Side-chain replacements in a minibinder against ribosomal protein uL14

The target is large ribosomal subunit protein uL14 from Phytoplasma australiense.

Target sequence: MIQKNSRLVVADNSGAKEVLVIGILGGTRRRYANIGDVVVVAVKSGSGGTVKKHDVLKGVIVRSKSGIRHENGSYIKFYDNALVLLKEDLSIIGTRIFGPVVRELGKKFSKIVSLAQLVL

Starting binder sequence: ERFRYSAELFDKDGNPVVEIVDESGRSLARITFDVRPLSPEETRRNIRRRLRRIKRQGPRVRLRIPPSEFFEEIYELFQ

Backbone model:
Amino acid sequence: MIQKNSRLVVADNSGAKEVLVIGILGGTRRRYANIGDVVVVAVKSGSGGTVKKHDVLKGVIVRSKSGIRHENGSYIKFYDNALVLLKEDLSIIGTRIFGPVVRELGKKFSKIVSLAQLVL
Amino acid sequence: ERFRYSAELFDKDGNPVVEIVDESGRSLARITFDVRPLSPEETRRNIRRRLRRIKRQGPRVRLRIPPSEFFEEIYELFQ
């Protein structure tokens, strides 16, 4: 389960590589976040560029080990916990999305699904 | 062996699990189909639809499908 102090890999080319969750948005008393949720993160490492170490910004979770349930009762689990970093207007910072994402993400983040190399 | 069936392709409740792998054999994701809330026909259609959409995205994605009579009928569609 993704929660405060969880480490996530960055699935975009924004410059950040790994982030730490410091907040979860979208409701009171939220302890856990999953695919499609927006979180506040601190950048733990990166190669430089647009997003730098120690930056605090928002991101949307695109993969989780706990997975996501499809409306038909099927569910998809991933082998990592990953996010895509967002600007203040919730648009993506990067131009490339790495690894798989789920199709259900497209309802709120259609750009992420359109840029992804594999949509499950 | 790449084509061996294993218990890992069913969850602890006996639900079939399809594993999505890249060209190098690295596991990307697992899809568990909870067949209990669906009729057999509805289940077959939903599984076929989802797997076909994944497979259409190119030859770089392979599916490891559990050994069952139900999936044997579907498996041939994706070879």

All structures and binding effects are computed rather than measured, and may be mistaken.

Round 1. The affinity of the R50L/Q57A variant is estimated to be close to that of the starting binder, which remains the working design. In the binder's first helix, Arg50 hydrogen-bonds to target His70 and the Leu120 backbone and forms a salt bridge with Glu104, whereas leucine simply rests against Leu120. Ala57 keeps the glutamine's contact with target Leu118 but loses Val119. New contacts, including a backbone hydrogen bond from binder Leu28 to target Tyr79, may offset these losses.

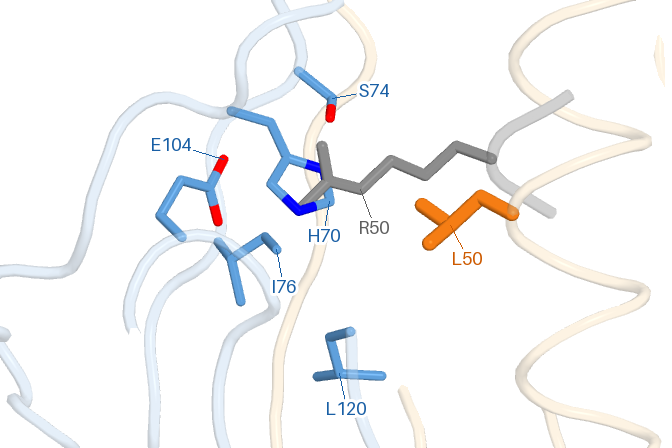
R50L, with the old side chain in gray, the new one in orange, and target His70, Ser74, Ile76, Glu104 and Leu120 in blue. Only one of the repeated predictions is pictured each time, with dashes for its possible hydrogen bonds; a bond that most other predictions lack is treated as absent in the text.

Round 2. With I31Y and D34T, binding is predicted to be looser than in the working design. Ile31, in the binder's third strand, originally lies against target Ile76, and Asp34, in the following loop, pairs with target Arg69. The variant cannot be placed reliably on the target, so neither replacement can be singled out.

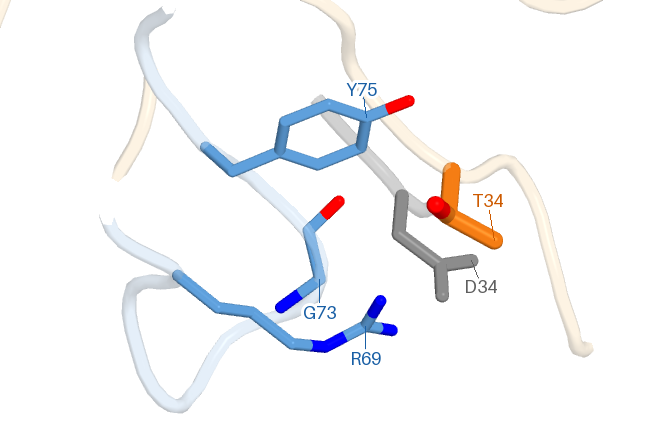
D34T with target Arg69, Gly73 and Tyr75.

Round 3. If the binder carries R30I, it is expected to bind about as strongly, and the working design stands. This third-strand position keeps its backbone hydrogen bond to target Lys77, while its packing shifts from Tyr79 to Lys77. Elsewhere, binder Glu1 gains a salt bridge to target Lys65, and binder Arg50 releases target His70. The backbone pairing may matter more here than the arginine itself.

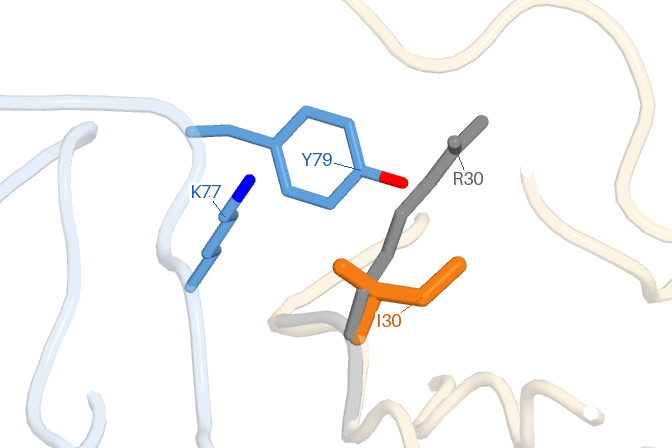
R30I with target Lys77 and Tyr79.

Round 4. After S27V, the binder shows a predicted loss in affinity relative to the working design. Ser27 sits in the loop before the binder's third strand, against target Tyr79. No dependable bound arrangement emerges with valine. Its branching close to the backbone may suit this loop poorly, although no contacts are available to support that inference.

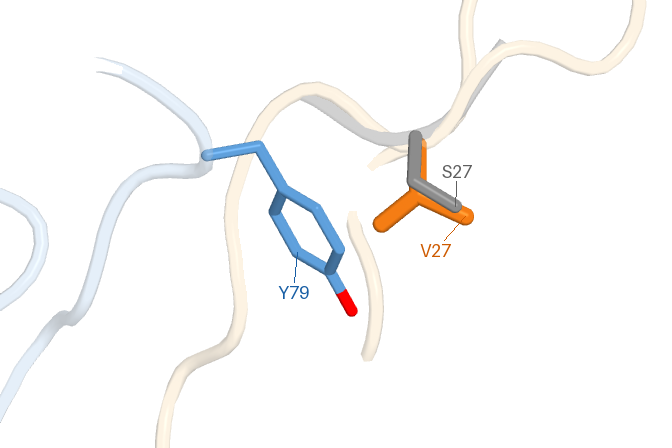
S27V with target Tyr79.

Round 5. A29I yields a binder that is modelled to grip the target less firmly than the working design. Ala29, in the binder's third strand, meets the ring of target Phe78. With isoleucine the binder's placement becomes uncertain, possibly because a space that fits a methyl group cannot take a larger side chain without disturbing the strand pairing.

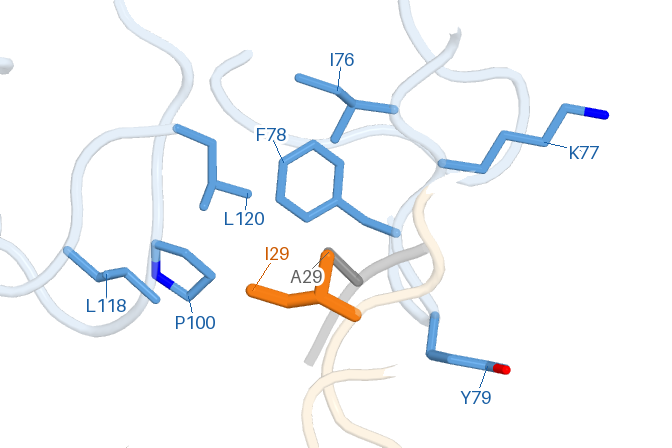
A29I with target Ile76, Lys77, Phe78, Tyr79, Pro100, Leu118 and Leu120.

Round 6. Against the working design, R30W is computed to bind more weakly. Binder Arg30 pairs with the backbone of target Lys77 and leans on Tyr79, while the tryptophan variant has no well-defined position on the target. Since isoleucine is tolerated here, the bulk of the indole ring is a likelier cause than the loss of charge.

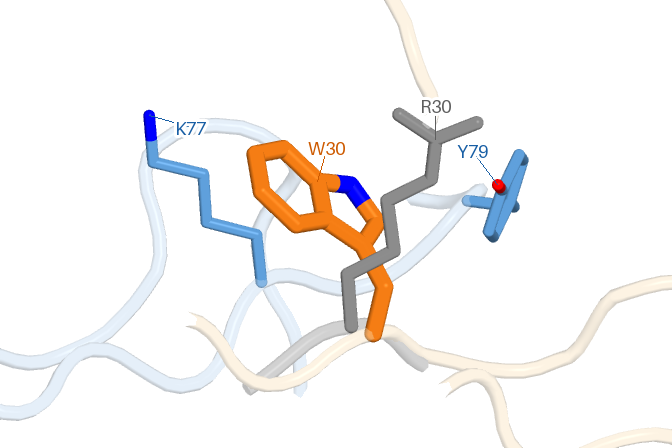
R30W with target Lys77 and Tyr79.

Round 7. The E19L variant's affinity is estimated to be close to that of the working design, which is retained. Glu19, in the binder's second strand, hydrogen-bonds to target Tyr79, and leucine only grazes that residue. Binder Asp34 gains contact with target Gly73, as binder Asn46 loses target Asn72. The hydrogen bond from Glu19 appears dispensable.

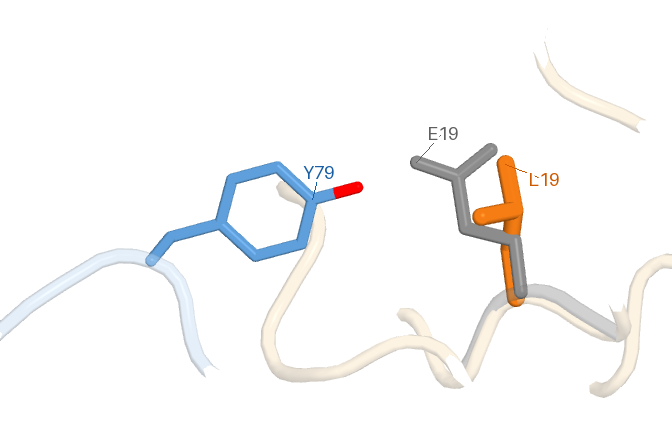
E19L with target Tyr79.

Round 8. With R30E, predicted binding is on par with the working design, and the replacement is not adopted. Glutamate preserves the strand's backbone bond to target Lys77 and hydrogen-bonds to Tyr79. Among other additions, binder Asp34 forms a backbone bond with target Gly73. Positive, negative and aliphatic residues thus fare alike at position 30, suggesting that charge matters little there.

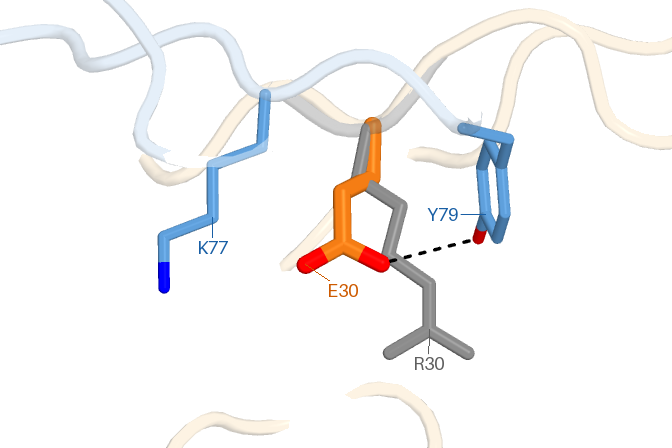
R30E with target Lys77 and Tyr79.

Round 9. If the binder carries I20F and I31K, it is expected to bind less strongly than the working design. Ile20 and Ile31, on its second and third strands, contact target Leu120 and Ile76 respectively. The variant gives no trustworthy complex. Lysine may bring an unpaired charge into this nonpolar patch, or phenylalanine may crowd it, but their effects cannot be separated.

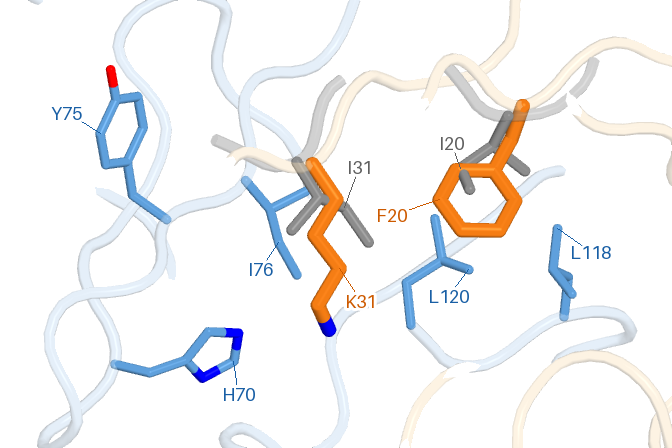
I31K and I20F with target His70, Tyr75, Ile76, Leu118 and Leu120.

Round 10. After T32I and R50H, the binder shows predicted parity in affinity with the working design, which is unchanged. In the third strand, Ile32 keeps the threonine's backbone bond to target Tyr75 and adds contact with Lys77. In the helix, His50 lacks the arginine's salt bridge to target Glu104, but hydrogen-bonds to His70 and Asn72 and nestles against Ile76 and Leu120. Binder Arg60 also reaches target Gln117. These added contacts bring no evident net benefit.

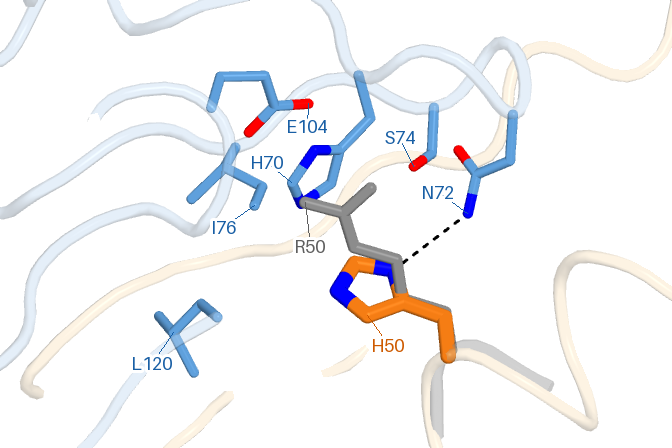
R50H with target His70, Asn72, Ser74, Ile76, Glu104 and Leu120.

Round 11. D34L yields a binder that is modelled to grip the target more firmly, and it becomes the working design. This loop position gives up its salt bridge to target Arg69, and leucine instead lies across Gly73 and Tyr75, with a backbone hydrogen bond to Gly73. Binder Asn46 gains a bond to the backbone of target Asn72. Nonpolar contact with the tyrosine plausibly outweighs the ion pair, especially as the Gly73 bond also appears in round 8 without a gain.

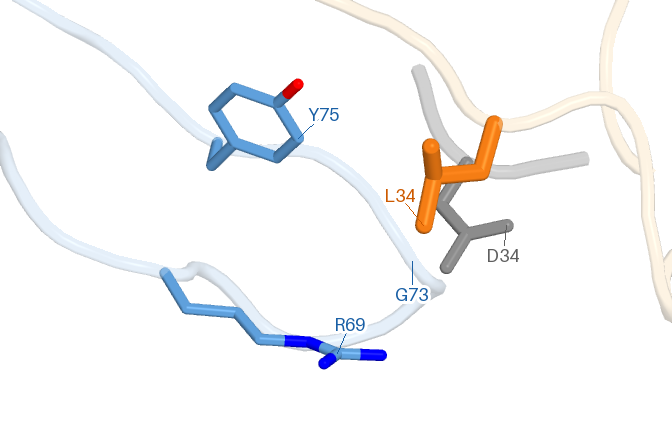
D34L with target Arg69, Gly73 and Tyr75.

Round 12. Against the working design, now carrying Leu34, I54K is computed to bind more weakly. Ile54, in the binder's first helix, meets target Leu120, as does binder Ile20. The lysine variant's location on the target is unreliable, so its contacts cannot be interpreted. A charged group probably fits poorly in this hydrophobic cluster.

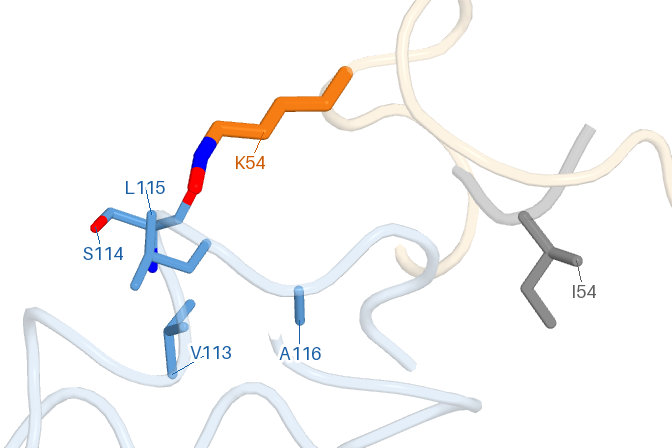
I54K, with the old binder superimposed on the new pose, and target Val113, Ser114, Leu115 and Ala116.

Round 13. With L34S and R50W, binding is predicted to be looser than in the working design. Serine only brushes target Gly73, giving up the leucine's backbone bond and its contact with Tyr75, and binder Thr32 also loses its packing against that tyrosine. Trp50 exchanges the arginine's hydrogen bonds to target His70 and Ser74 for packing across His70, Ile76 and Leu120. Uncovering Tyr75 is an explanation consistent with round 11, but the tryptophan may contribute.

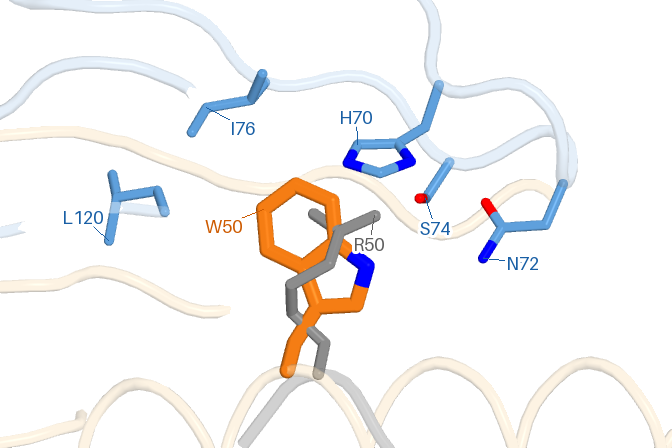
R50W with target His70, Asn72, Ser74, Ile76 and Leu120.

Round 14. If the binder carries S27P and K55L, it is expected to bind far more strongly, and both replacements enter the working design. Pro27 touches target Tyr79 from its loop, as serine does, and neither lysine nor leucine at helix position 55 makes lasting contact with the target. The contacts therefore do not explain the gain. Proline may stiffen the loop and leucine may stabilize the binder's fold, but neither is tested alone.

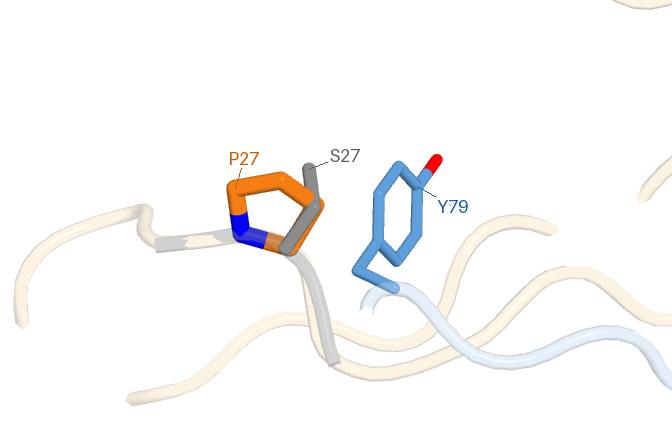
S27P with target Tyr79.

Round 15. After R50T, the binder shows a slight predicted gain in affinity, and the replacement joins the working design. By this stage Arg50 contacts and hydrogen-bonds to target His70, with no salt bridge to Glu104. Threonine bonds to target Asn72 instead. A short polar side chain may make its hydrogen bond at less cost in flexibility than arginine.

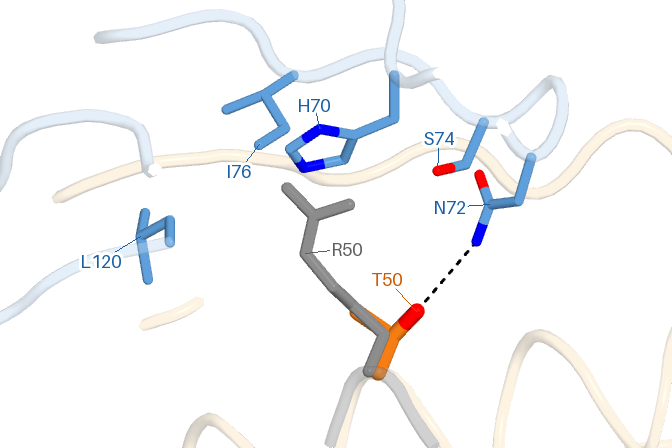
R50T with target His70, Asn72, Ser74, Ile76 and Leu120.

Round 16. P37R yields a binder that, as modelled, probably grips less firmly than the working design. Pro37 lies in a binder loop with no persistent target contact, whereas arginine brings a positive charge near target Arg69. Binder Asn46 and Arg53 gain hydrogen bonds, but Ile20 parts from target Leu120 and Thr50 loses its bond to target Asn72. Charge repulsion or a more flexible loop could be responsible.

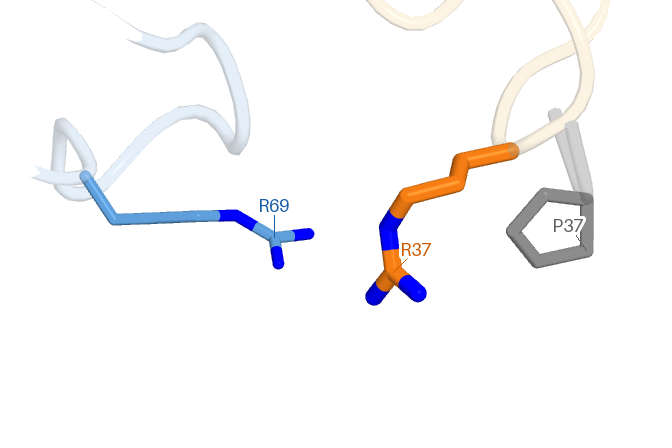
P37R with target Arg69.

Round 17. Against the working design, L34D with R53E is computed to bind far more weakly. Glu53, in the binder's helix, turns a like-charge approach to target Arg103 into a salt bridge, while Asp34 retains the leucine's contact with target Tyr75 but not Gly73. Binder Ile20, Ile31 and Thr50 lose their links to target Leu120, Ile76 and Asn72, respectively. Reversing D34L probably contributes, but the effect of R53E alone is unknown.

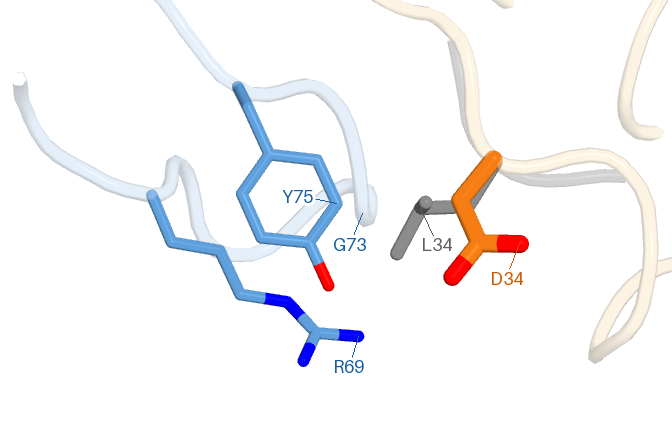
L34D with target Arg69, Gly73 and Tyr75.

Round 18. The N46L variant's affinity is estimated to be lower than that of the working design. Asn46, in the binder's first helix, hydrogen-bonds to the backbone of target Asn72. Leucine touches Asn72 and Gly73, but its side chain cannot make that bond. Binder Leu34 regains a backbone bond to target Gly73 yet leaves Tyr75, and binder Ile20 and Thr50 again lose their partners. The asparagine may help position the helix against this target loop.

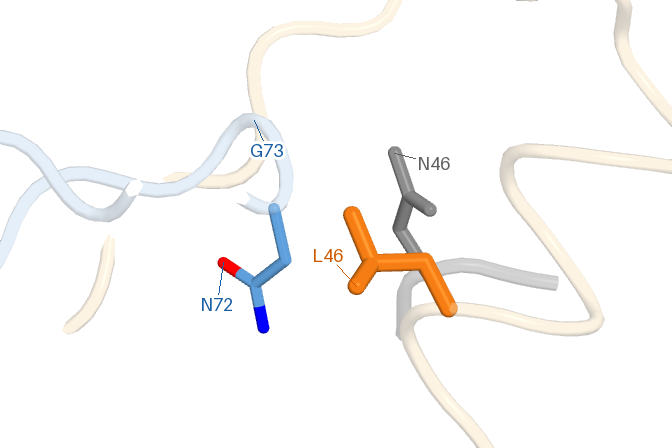
N46L with target Asn72 and Gly73.

The best design overall is that of round 15, carrying S27P, D34L, R50T and K55L. It is predicted to bind far more strongly than the starting binder, with a confidently modelled interface.

Final binder sequence: ERFRYSAELFDKDGNPVVEIVDESGRPLARITFLVRPLSPEETRRNIRRTLRRILRQGPRVRLRIPPSEFFEEIYELFQ

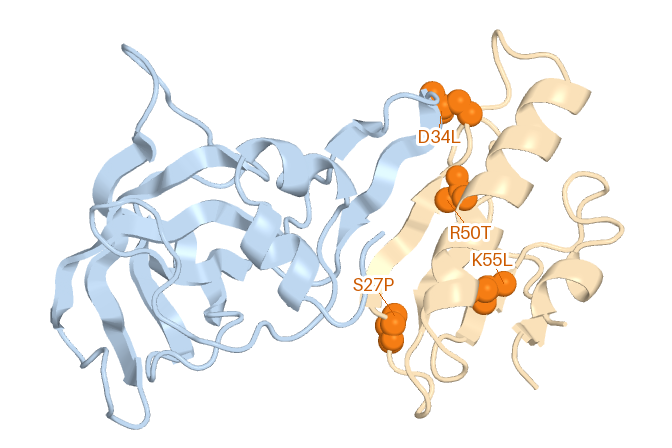
The final complex, with the target in pale blue, the binder in pale orange, and side chains that differ from the start as orange spheres.

The predictions favor a binder whose third strand pairs, through the backbone at positions 30 and 32, with target Lys77 and Tyr75. Position 30 accepts arginine, glutamate or isoleucine, but tryptophan is disfavored. Around this pairing, the favored binder keeps a small Ala29 against target Phe78 and aliphatic side chains elsewhere: Ile31 against Ile76, Ile20 and Ile54 against Leu120, and Leu34 over Gly73 and Tyr75.

Near target Asn72, the predictions favor compact hydrogen-bonding side chains, namely binder Asn46 and, by a slight margin, Thr50. Binder Pro27 and Leu55 are best kept together, since their large predicted benefit is seen only as a pair. They argue against valine at 27, isoleucine at 29, leucine at 46, lysine at 54 and probably arginine at 37. Added contacts or salt bridges are not enough to improve predicted binding, particularly when the existing hydrophobic contacts are lost.